Reshaping a minibinder against a bacterial nucleotidyltransferase substrate binding protein

The surface this binder covers is made mostly of helices, with a short loop alongside that carries a tyrosine, a proline and a tryptophan. Greasy side chains lie among acidic and basic ones. It belongs to a bacterial nucleotidyltransferase substrate binding protein of the TIGR01987 family.

The target sequence: MKDLRLILWEIDKHLQRLLYAKEKIESWGELSPDFLKDNEKVETIDSFVLRFSKMQDSMGEKLFPQTLSSLGEEVRNKPFIDILNRLEQLELLDAKEWKKLRELRNLLTHTYPWEEEELIDNLREALKASERLKEIYEKFKEYLAKRGLPER

The starting binder, 64 residues long: SEVREQVDRLRAEGYTDAYLIMRLRIFIEYHDPDVTEPSYYSPPITEEDARLAAQMREVLAELE

A model of the two together, with the target as the first chain:
Amino acid sequence: MKDLRLILWEIDKHLQRLLYAKEKIESWGELSPDFLKDNEKVETIDSFVLRFSKMQDSMGEKLFPQTLSSLGEEVRNKPFIDILNRLEQLELLDAKEWKKLRELRNLLTHTYPWEEEELIDNLREALKASERLKEIYEKFKEYLAKRGLPER
Amino acid sequence: SEVREQVDRLRAEGYTDAYLIMRLRIFIEYHDPDVTEPSYYSPPITEEDARLAAQMREVLAELE
């Protein structure tokens, strides 16, 4: 089981880079496939897509089960849906909302290079959704902090 | 290959090698069983996706 402090540090790094890329992208004005013809813009978009994906992966694979484990609950034999439902019972997230965030991450990572308009449409939605992702993560940090976690 | 044909078209339209490399790497990472195993967060990798990822790996090597 991973150290909760290391898990939070990893996710904090993903979030920092996610927000940096998000702010740069939003400063360019209305999204357009023409951005994909500019190397510096492509690099920024790549960073956003990567961090949007990696943050969710770290939360689902590490933070979610570790949060329950830190409360003394057994997670090793639980399917992911049971972990998600338990976190919803604790009011840490909405399971349907998490599924939608996951679906959007999958759309971003499954888009072929020749589906540039679809990438831009999904990126537009992911920029909006990244604020909810941040809020969910901050709620987990607040919940843990109130319980003195991670231990110093 | 069909991936090469689409990549050639995109280059002719003005999309950069950086864009093409970005999209090919991402697809390969998430759809090639030889590179990554699917996580419970990802859809199952289809035979078509594995075939395209193999073609993408060949094209990516030429661009890099």
């Amino acid at each position: 089981m991973k150290d909760l402090r290391l898990i939070l540090w990893e996710i904090d790094k993903h979030l920092q880079r996610l927000l940096y890329a998000k702010e740069k992208i939003e400063s360019w004005g209305e999204l357009s496939p023409d951005f994909l013809k500019d190397n510096e813009k492509v690099e920024t978009i790549d960073s956003f897509v990567l961090r949007f994906s990696k943050m969710q992966d770290s939360m689902g694979e590490k933070l979610f089960p570790q949060t329950l484990s830190s409360l003394g609950e057994e997670v090793r034999n639980k399917p992911f849906i049971d972990i998600l439902n338990r976190l919803e019972q604790l009011e840490l997230l909405d399971a349907k909302e998490w599924k939608k965030l996951r679906e959007l991450r999958n759309l971003l990572t499954h888009t072929y290079p020749w589906e540039e308009e679809e990438l831009i449409d999904n990126l537009r939605e992911a920029l909006k959704a990244s604020e909810r992702l941040k809020e969910i993560y901050e709620k987990f940090k607040e919940y843990l902090a109130k319980r003195g976690l991670p231990e110093r | 290959s069909e991936v090469r044909e689409q990549v050639d078209r995109l280059r002719a339209e003005g999309y950069t090698d950086a864009y093409l490399i970005m999209r090919l790497r991402i697809f390969i990472e998430y759809h090639d069983p030889d590179v990554t195993e699917p996580s419970y967060y990802s859809p199952p990798i289809t035979e078509e996706d594995a075939r395209l990822a193999a073609q993408m790996r060949e094209v990516l090597a030429e661009l890099e």

The binder lays its second helix across this surface, with its first and third helices flanking the target's loop at Y112, P113 and W114. Every structure and outcome here is a computer prediction, and none comes from an experiment. Each trial makes one or more substitutions in the best design so far, called the template, and is compared with it.

The first trial is I26K, in the second helix, where isoleucine rests against the target's T109. The substitution is computed to be neutral, and the template stays. Lysine gives up T109 and forms a salt bridge with the target's D46, so a charged contact may simply be standing in for a nonpolar one.

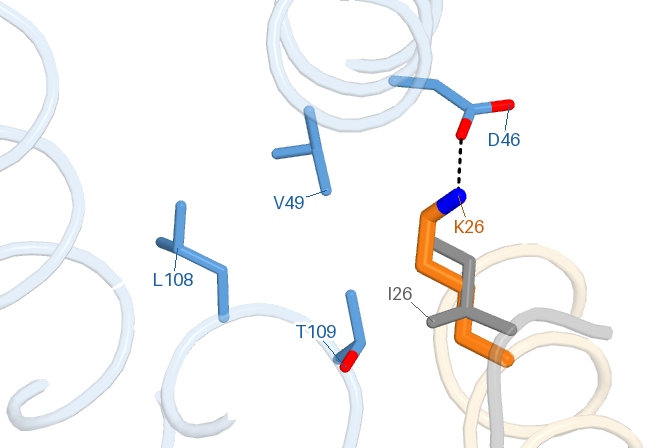
I26K near target D46 and T109, with the old side chain in gray, the new one in orange and target residues in blue. These views use one predicted model apiece and draw its polar contacts as dashes; the text goes by what most predictions agree on, which may be fewer bonds.

Y19H changes a tyrosine in the same helix that lies against the target's L36 and V42 and hydrogen bonds to the backbone of P113. This is computed to be unfavorable. Histidine keeps L36 and V42 but no longer reaches P113. Its smaller, more polar ring probably covers this greasy patch less well.

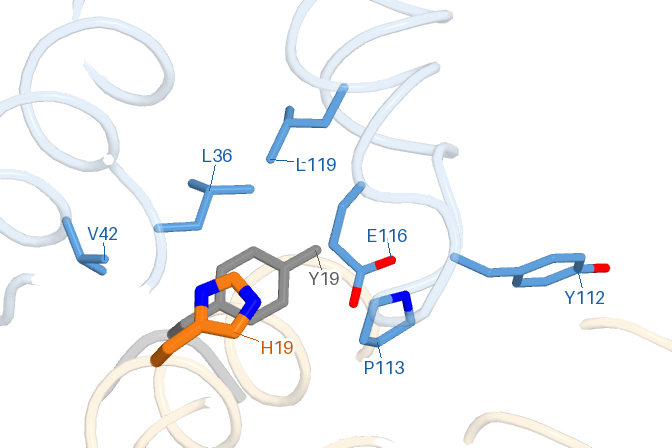
Y19H among target L36, V42, P113 and L119.

In A18H+Y30I, the alanine only grazes the target's N39 and V42, while the tyrosine hydrogen bonds to S53 and leans on R105 and T109. The pair is computed to be unfavorable. Histidine settles against the target's N39, V42 and E43, but isoleucine retains only T109. Losing the tyrosine's reach could be the cost, though the two effects cannot be separated.

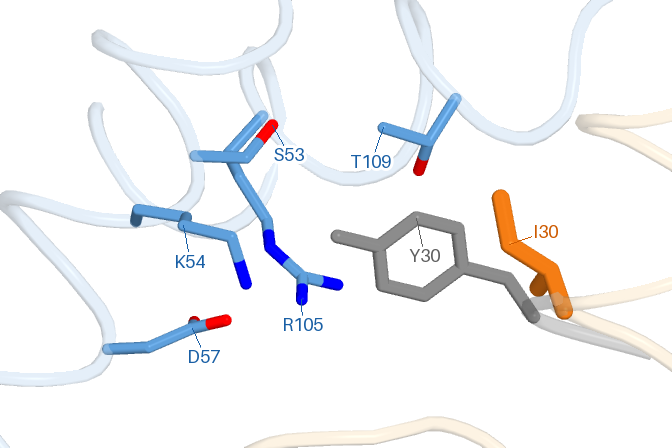
Y30I beside target S53, R105 and T109.

Next comes L24E, at a second-helix leucine that touches the target's P113. The result is computed to be unfavorable. Glutamate finds no lasting partner on the target, and the binder's M56 loses W114. A charge is likely a poor replacement for a hydrocarbon surface beside the proline ring.

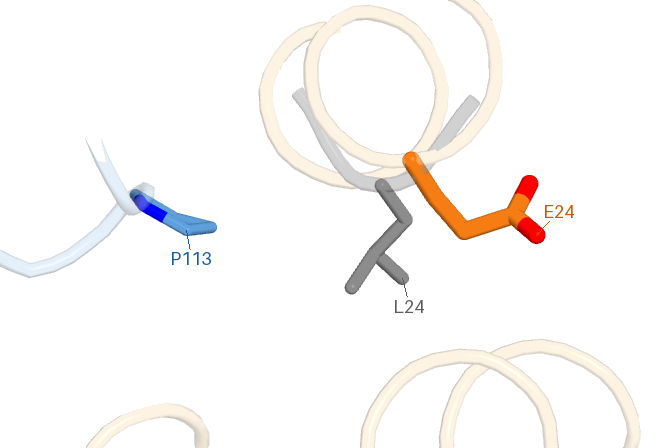
L24E next to target P113.

S39H sits in the loop after the binder's second helix, where serine just brushes the target's R102. Its effect is computed to be neutral. Histidine makes only glancing contact with the target's D57 and E61, which suggests that neither side chain contributes much here.

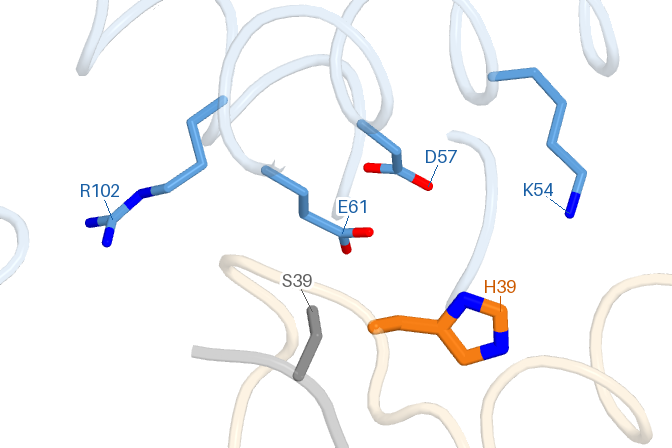
S39H with target D57, E61 and R102.

A18K+Y19L revisits the alanine near the target's N39 and V42 and the tyrosine spanning L36, V42 and P113. Together they are computed to be unfavorable. Lysine touches the target's N39 and forms a salt bridge with E43, while leucine keeps L36 and V42 but falls short of P113. The resemblance to Y19H points toward the lost tyrosine ring, although lysine may share the blame.

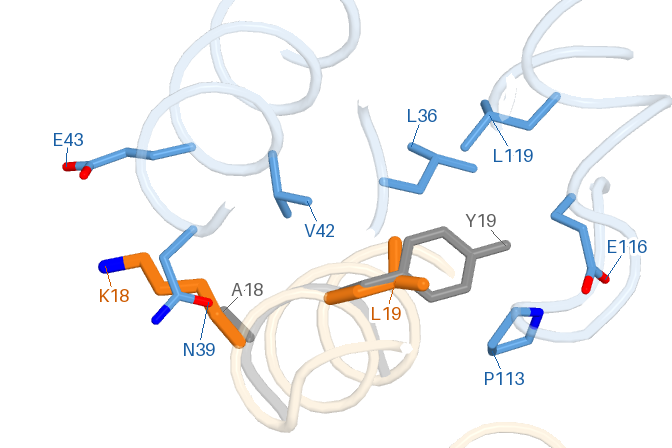
A18K+Y19L with target L36, N39, V42, E43 and P113.

E29K+E48R replaces two glutamates with basic residues. The binder's E29, in the second helix, is in faint contact with the target's K54, and E48, in the third, has no regular partner. This combination is computed to be favorable and becomes the template. Arginine hydrogen bonds to the target's Y112, and the binder's D49 now lies against that ring too. Lysine ends up near the target's K54, a pairing that should repel. The firmer hold on Y112 is a plausible explanation, but neither substitution is tried alone.

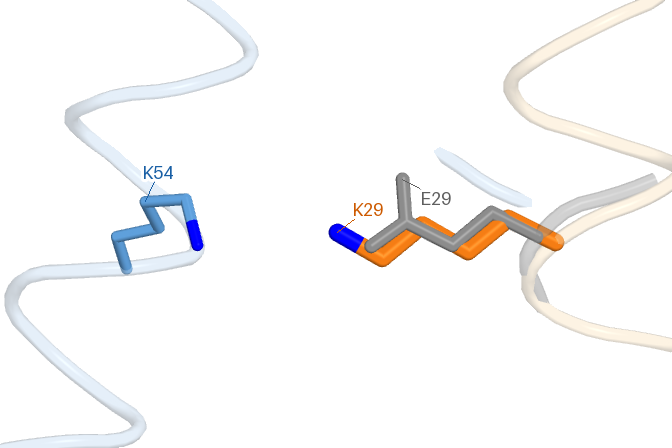
E29K beside target K54.

F27Y adds a hydroxyl to a second-helix ring lying against the target's H110 and Y112. The addition is computed to be unfavorable. Tyrosine keeps both neighbors, but its hydroxyl gains no hydrogen bond to the target, and the binder's D49 loses its hold on Y112. The extra polar group may disturb the arrangement around that residue.

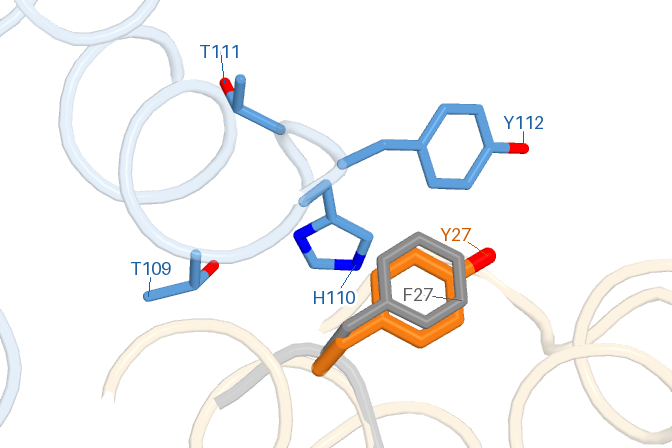
F27Y with target H110 and Y112.

T16V lies in the loop between the binder's first two helices, where threonine touches the target's K37 and hydrogen bonds to N39. The swap is computed to be favorable, and it joins the template. Valine still touches both residues, and although the side-chain hydrogen bond is gone, its backbone now bonds to the backbone of the target's L36. With a similar shape but no hydroxyl, valine may let the loop seat more closely.

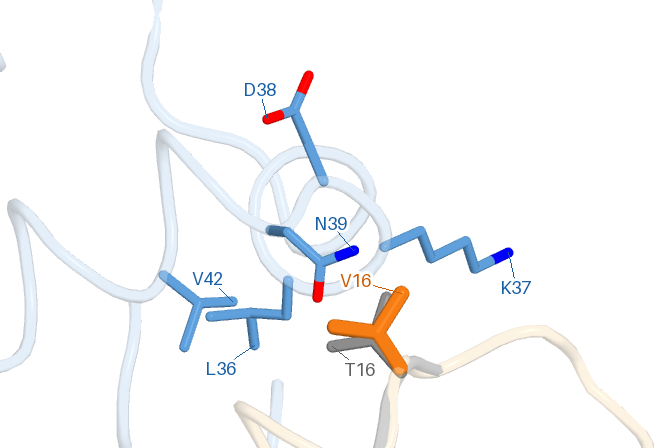
T16V with target L36, K37 and N39.

R23Y alters a second-helix arginine that hydrogen bonds to the target's T111, including its backbone, and lies along P113 and L119. It is computed to be unfavorable. Tyrosine preserves the nonpolar contacts and bonds to the backbone of the target's L108, but lets go of T111. A rigid ring with one hydroxyl probably cannot match arginine's flexible set of hydrogen bond donors.

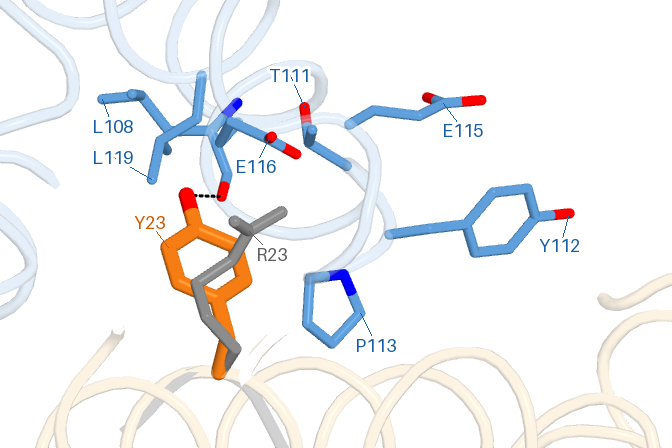
R23Y among target L108, T111, P113 and L119.

E37N+Y40Q falls in the loop following the binder's second helix. The glutamate has no consistent target contact, and the tyrosine rests on the target's F80 and K99. The pair is computed to be neutral and is not kept. Asparagine also stays clear of the target, and glutamine merely skims its E61. The tyrosine's contacts seem dispensable, unless a new hydrogen bond from the binder's S39 to the target's R102 compensates.

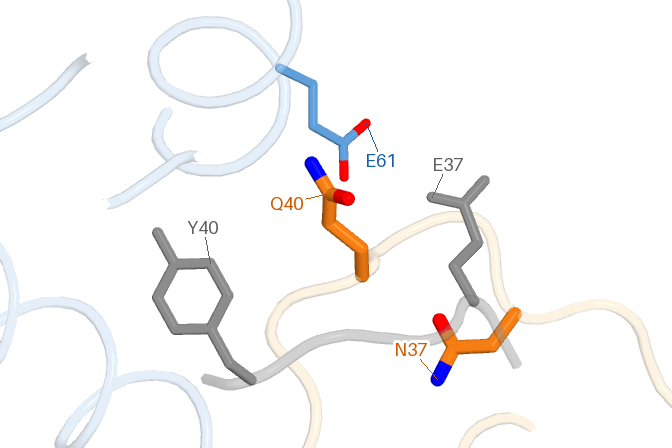
E37N+Y40Q with target E61, the old binder laid onto the new pose.

M22W concerns a second-helix methionine that meets the target's I45 and D46. Tryptophan is computed to be favorable here and is carried forward. It keeps those contacts, extends to the target's V49 and L119, and hydrogen bonds to D46. The indole appears to suit both sides of this site, offering a broad face to the hydrophobic residues and an NH to the acid.

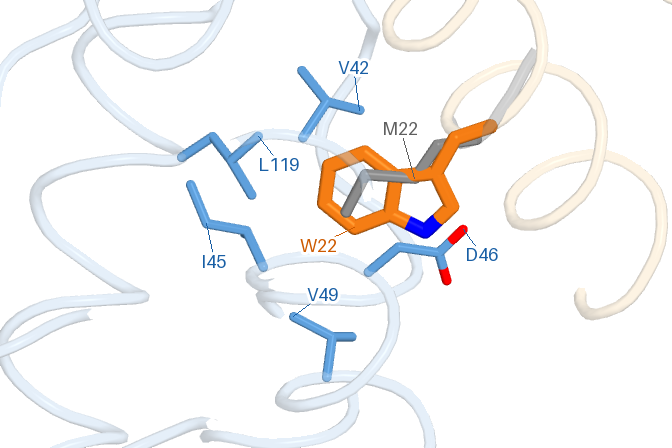
M22W among target I45, D46, V49 and L119.

Y19F removes the hydroxyl from the tyrosine that now touches the target's L36, V42, P113 and L119 and bonds to the P113 backbone. The change is computed to be neutral, so tyrosine stays. Phenylalanine loses P113 but holds L36, V42 and L119. Alongside the histidine and leucine results, this suggests that a large, nonpolar aromatic ring matters more than the hydrogen bond.

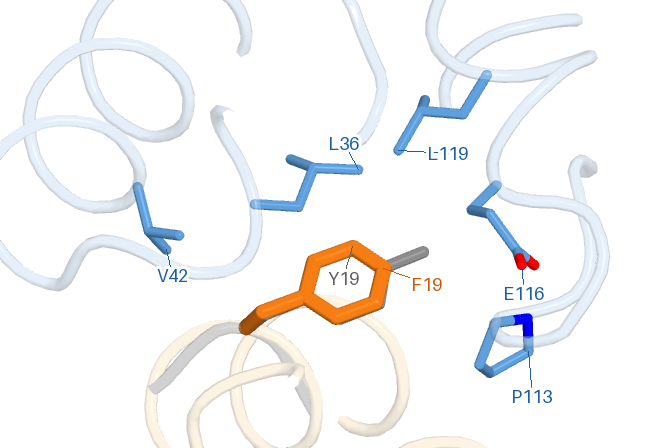
Y19F among target L36, V42, P113 and L119.

W22L replaces the tryptophan that spans the target's I45, V49 and L119 and hydrogen bonds to D46. This substitution is computed to be strongly unfavorable. Leucine touches only D46, with no hydrogen bond. Since even methionine reaches I45, being hydrophobic is probably not enough, and the side chain must also be long enough to fill the site.

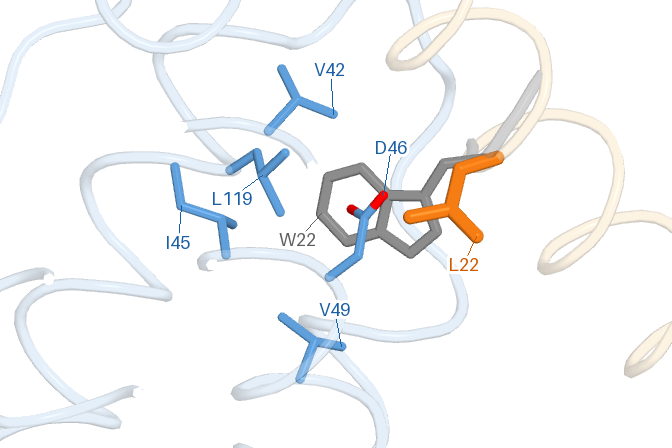
W22L with target I45, D46, V49 and L119.

G14D changes a glycine just after the binder's first helix, at the fringe of the target's K37. The outcome is computed to be neutral, leaving the template as it is. Aspartate remains just as peripheral and forms no salt bridge, so a nearby opposite charge seems insufficient by itself.

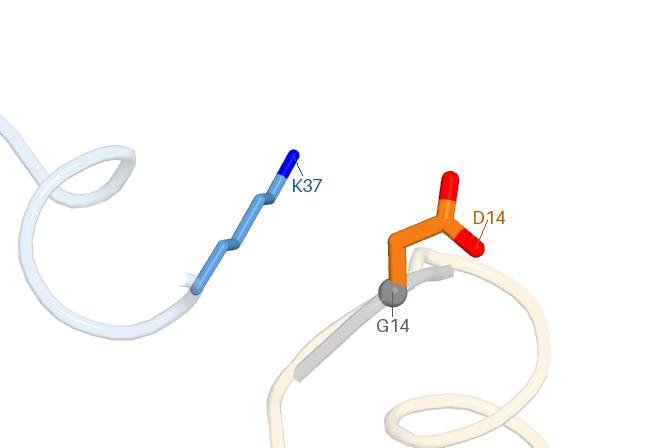
G14D beside target K37.

L10Y is in the first helix, where leucine nestles against the target's P113 and W114. The prediction is strongly unfavorable. Tyrosine hydrogen bonds to the target's E116 and the backbone of W114, but leaves P113. The binder's R9 also loses its salt bridge to E116, and its Y19 loses close contact with P113. The larger ring may crowd this corner, though the contacts only partly explain so large a drop.

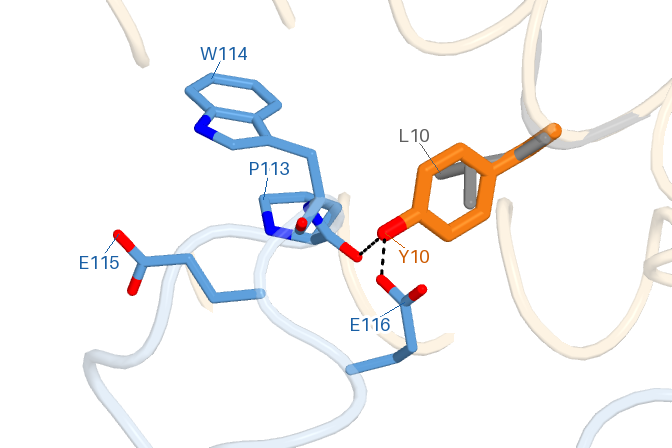
L10Y with target P113, W114 and E116.

Y19Q+Y40T replaces two tyrosines, one against the target's L36, V42, P113 and L119, the other against F80. The pair is computed to be strongly unfavorable. No reliable binding pose emerges, so there are no new contacts to describe. Earlier trials make position 19 the likelier cause, since position 40 tolerates glutamine alongside E37N, but neither of these substitutions is isolated.

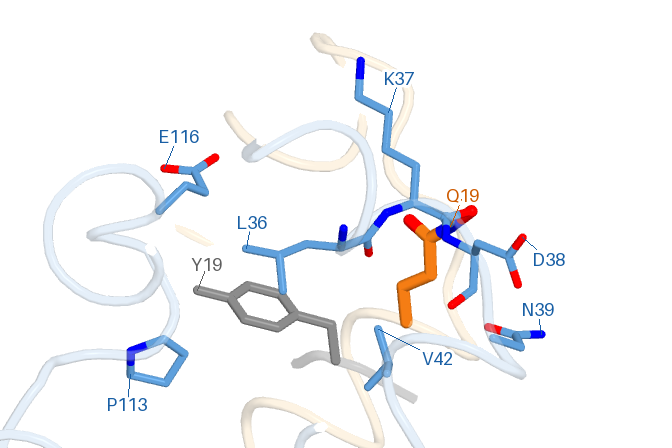
Y19Q with target L36, V42 and P113.

The best design carries T16V+M22W+E29K+E48R. It is computed to be far more favorable than the start, and its interface is predicted with confidence.

Its sequence: SEVREQVDRLRAEGYVDAYLIWRLRIFIKYHDPDVTEPSYYSPPITERDARLAAQMREVLAELE

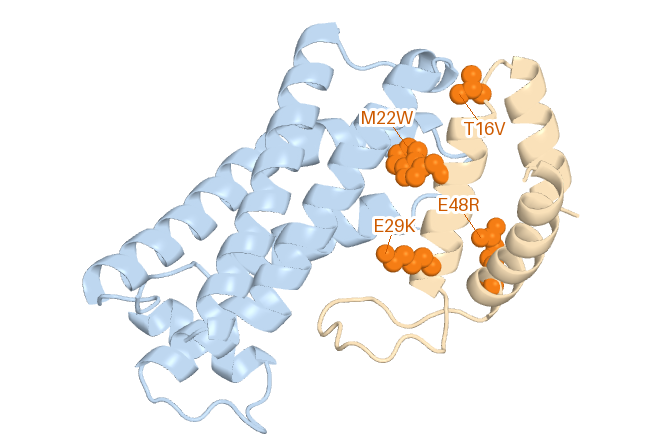
The whole final complex, with the target in pale blue, the binder in pale orange and the side chains that differ from the start as orange spheres.

The predictions favor a binder anchored by its second helix. Position 22 does best with tryptophan, covering the target's I45, V49 and L119 while bonding to D46. Position 19 wants tyrosine or phenylalanine over the target's L36, V42 and L119. Around the target's loop, they favor arginine at 23 for backbone hydrogen bonds, leucines at 10 and 24 near P113, and phenylalanine at 27 against H110 and Y112. Valine is preferred to threonine at 16. Arginine at 48, reaching the target's Y112, is supported only together with lysine at 29, and the case for keeping tyrosine at 30 also rests on a paired trial.

The predictions argue against smaller side chains at binder positions 19 and 22, a negative charge at 24, and tyrosine at 10, 23 or 27. The substitutions tried at 14, 26 and 39, and the pair at 37 and 40, make little difference. On this surface, a new salt bridge or hydrogen bond is not reliably a gain, least of all when it disturbs the fit against the target's nonpolar patches.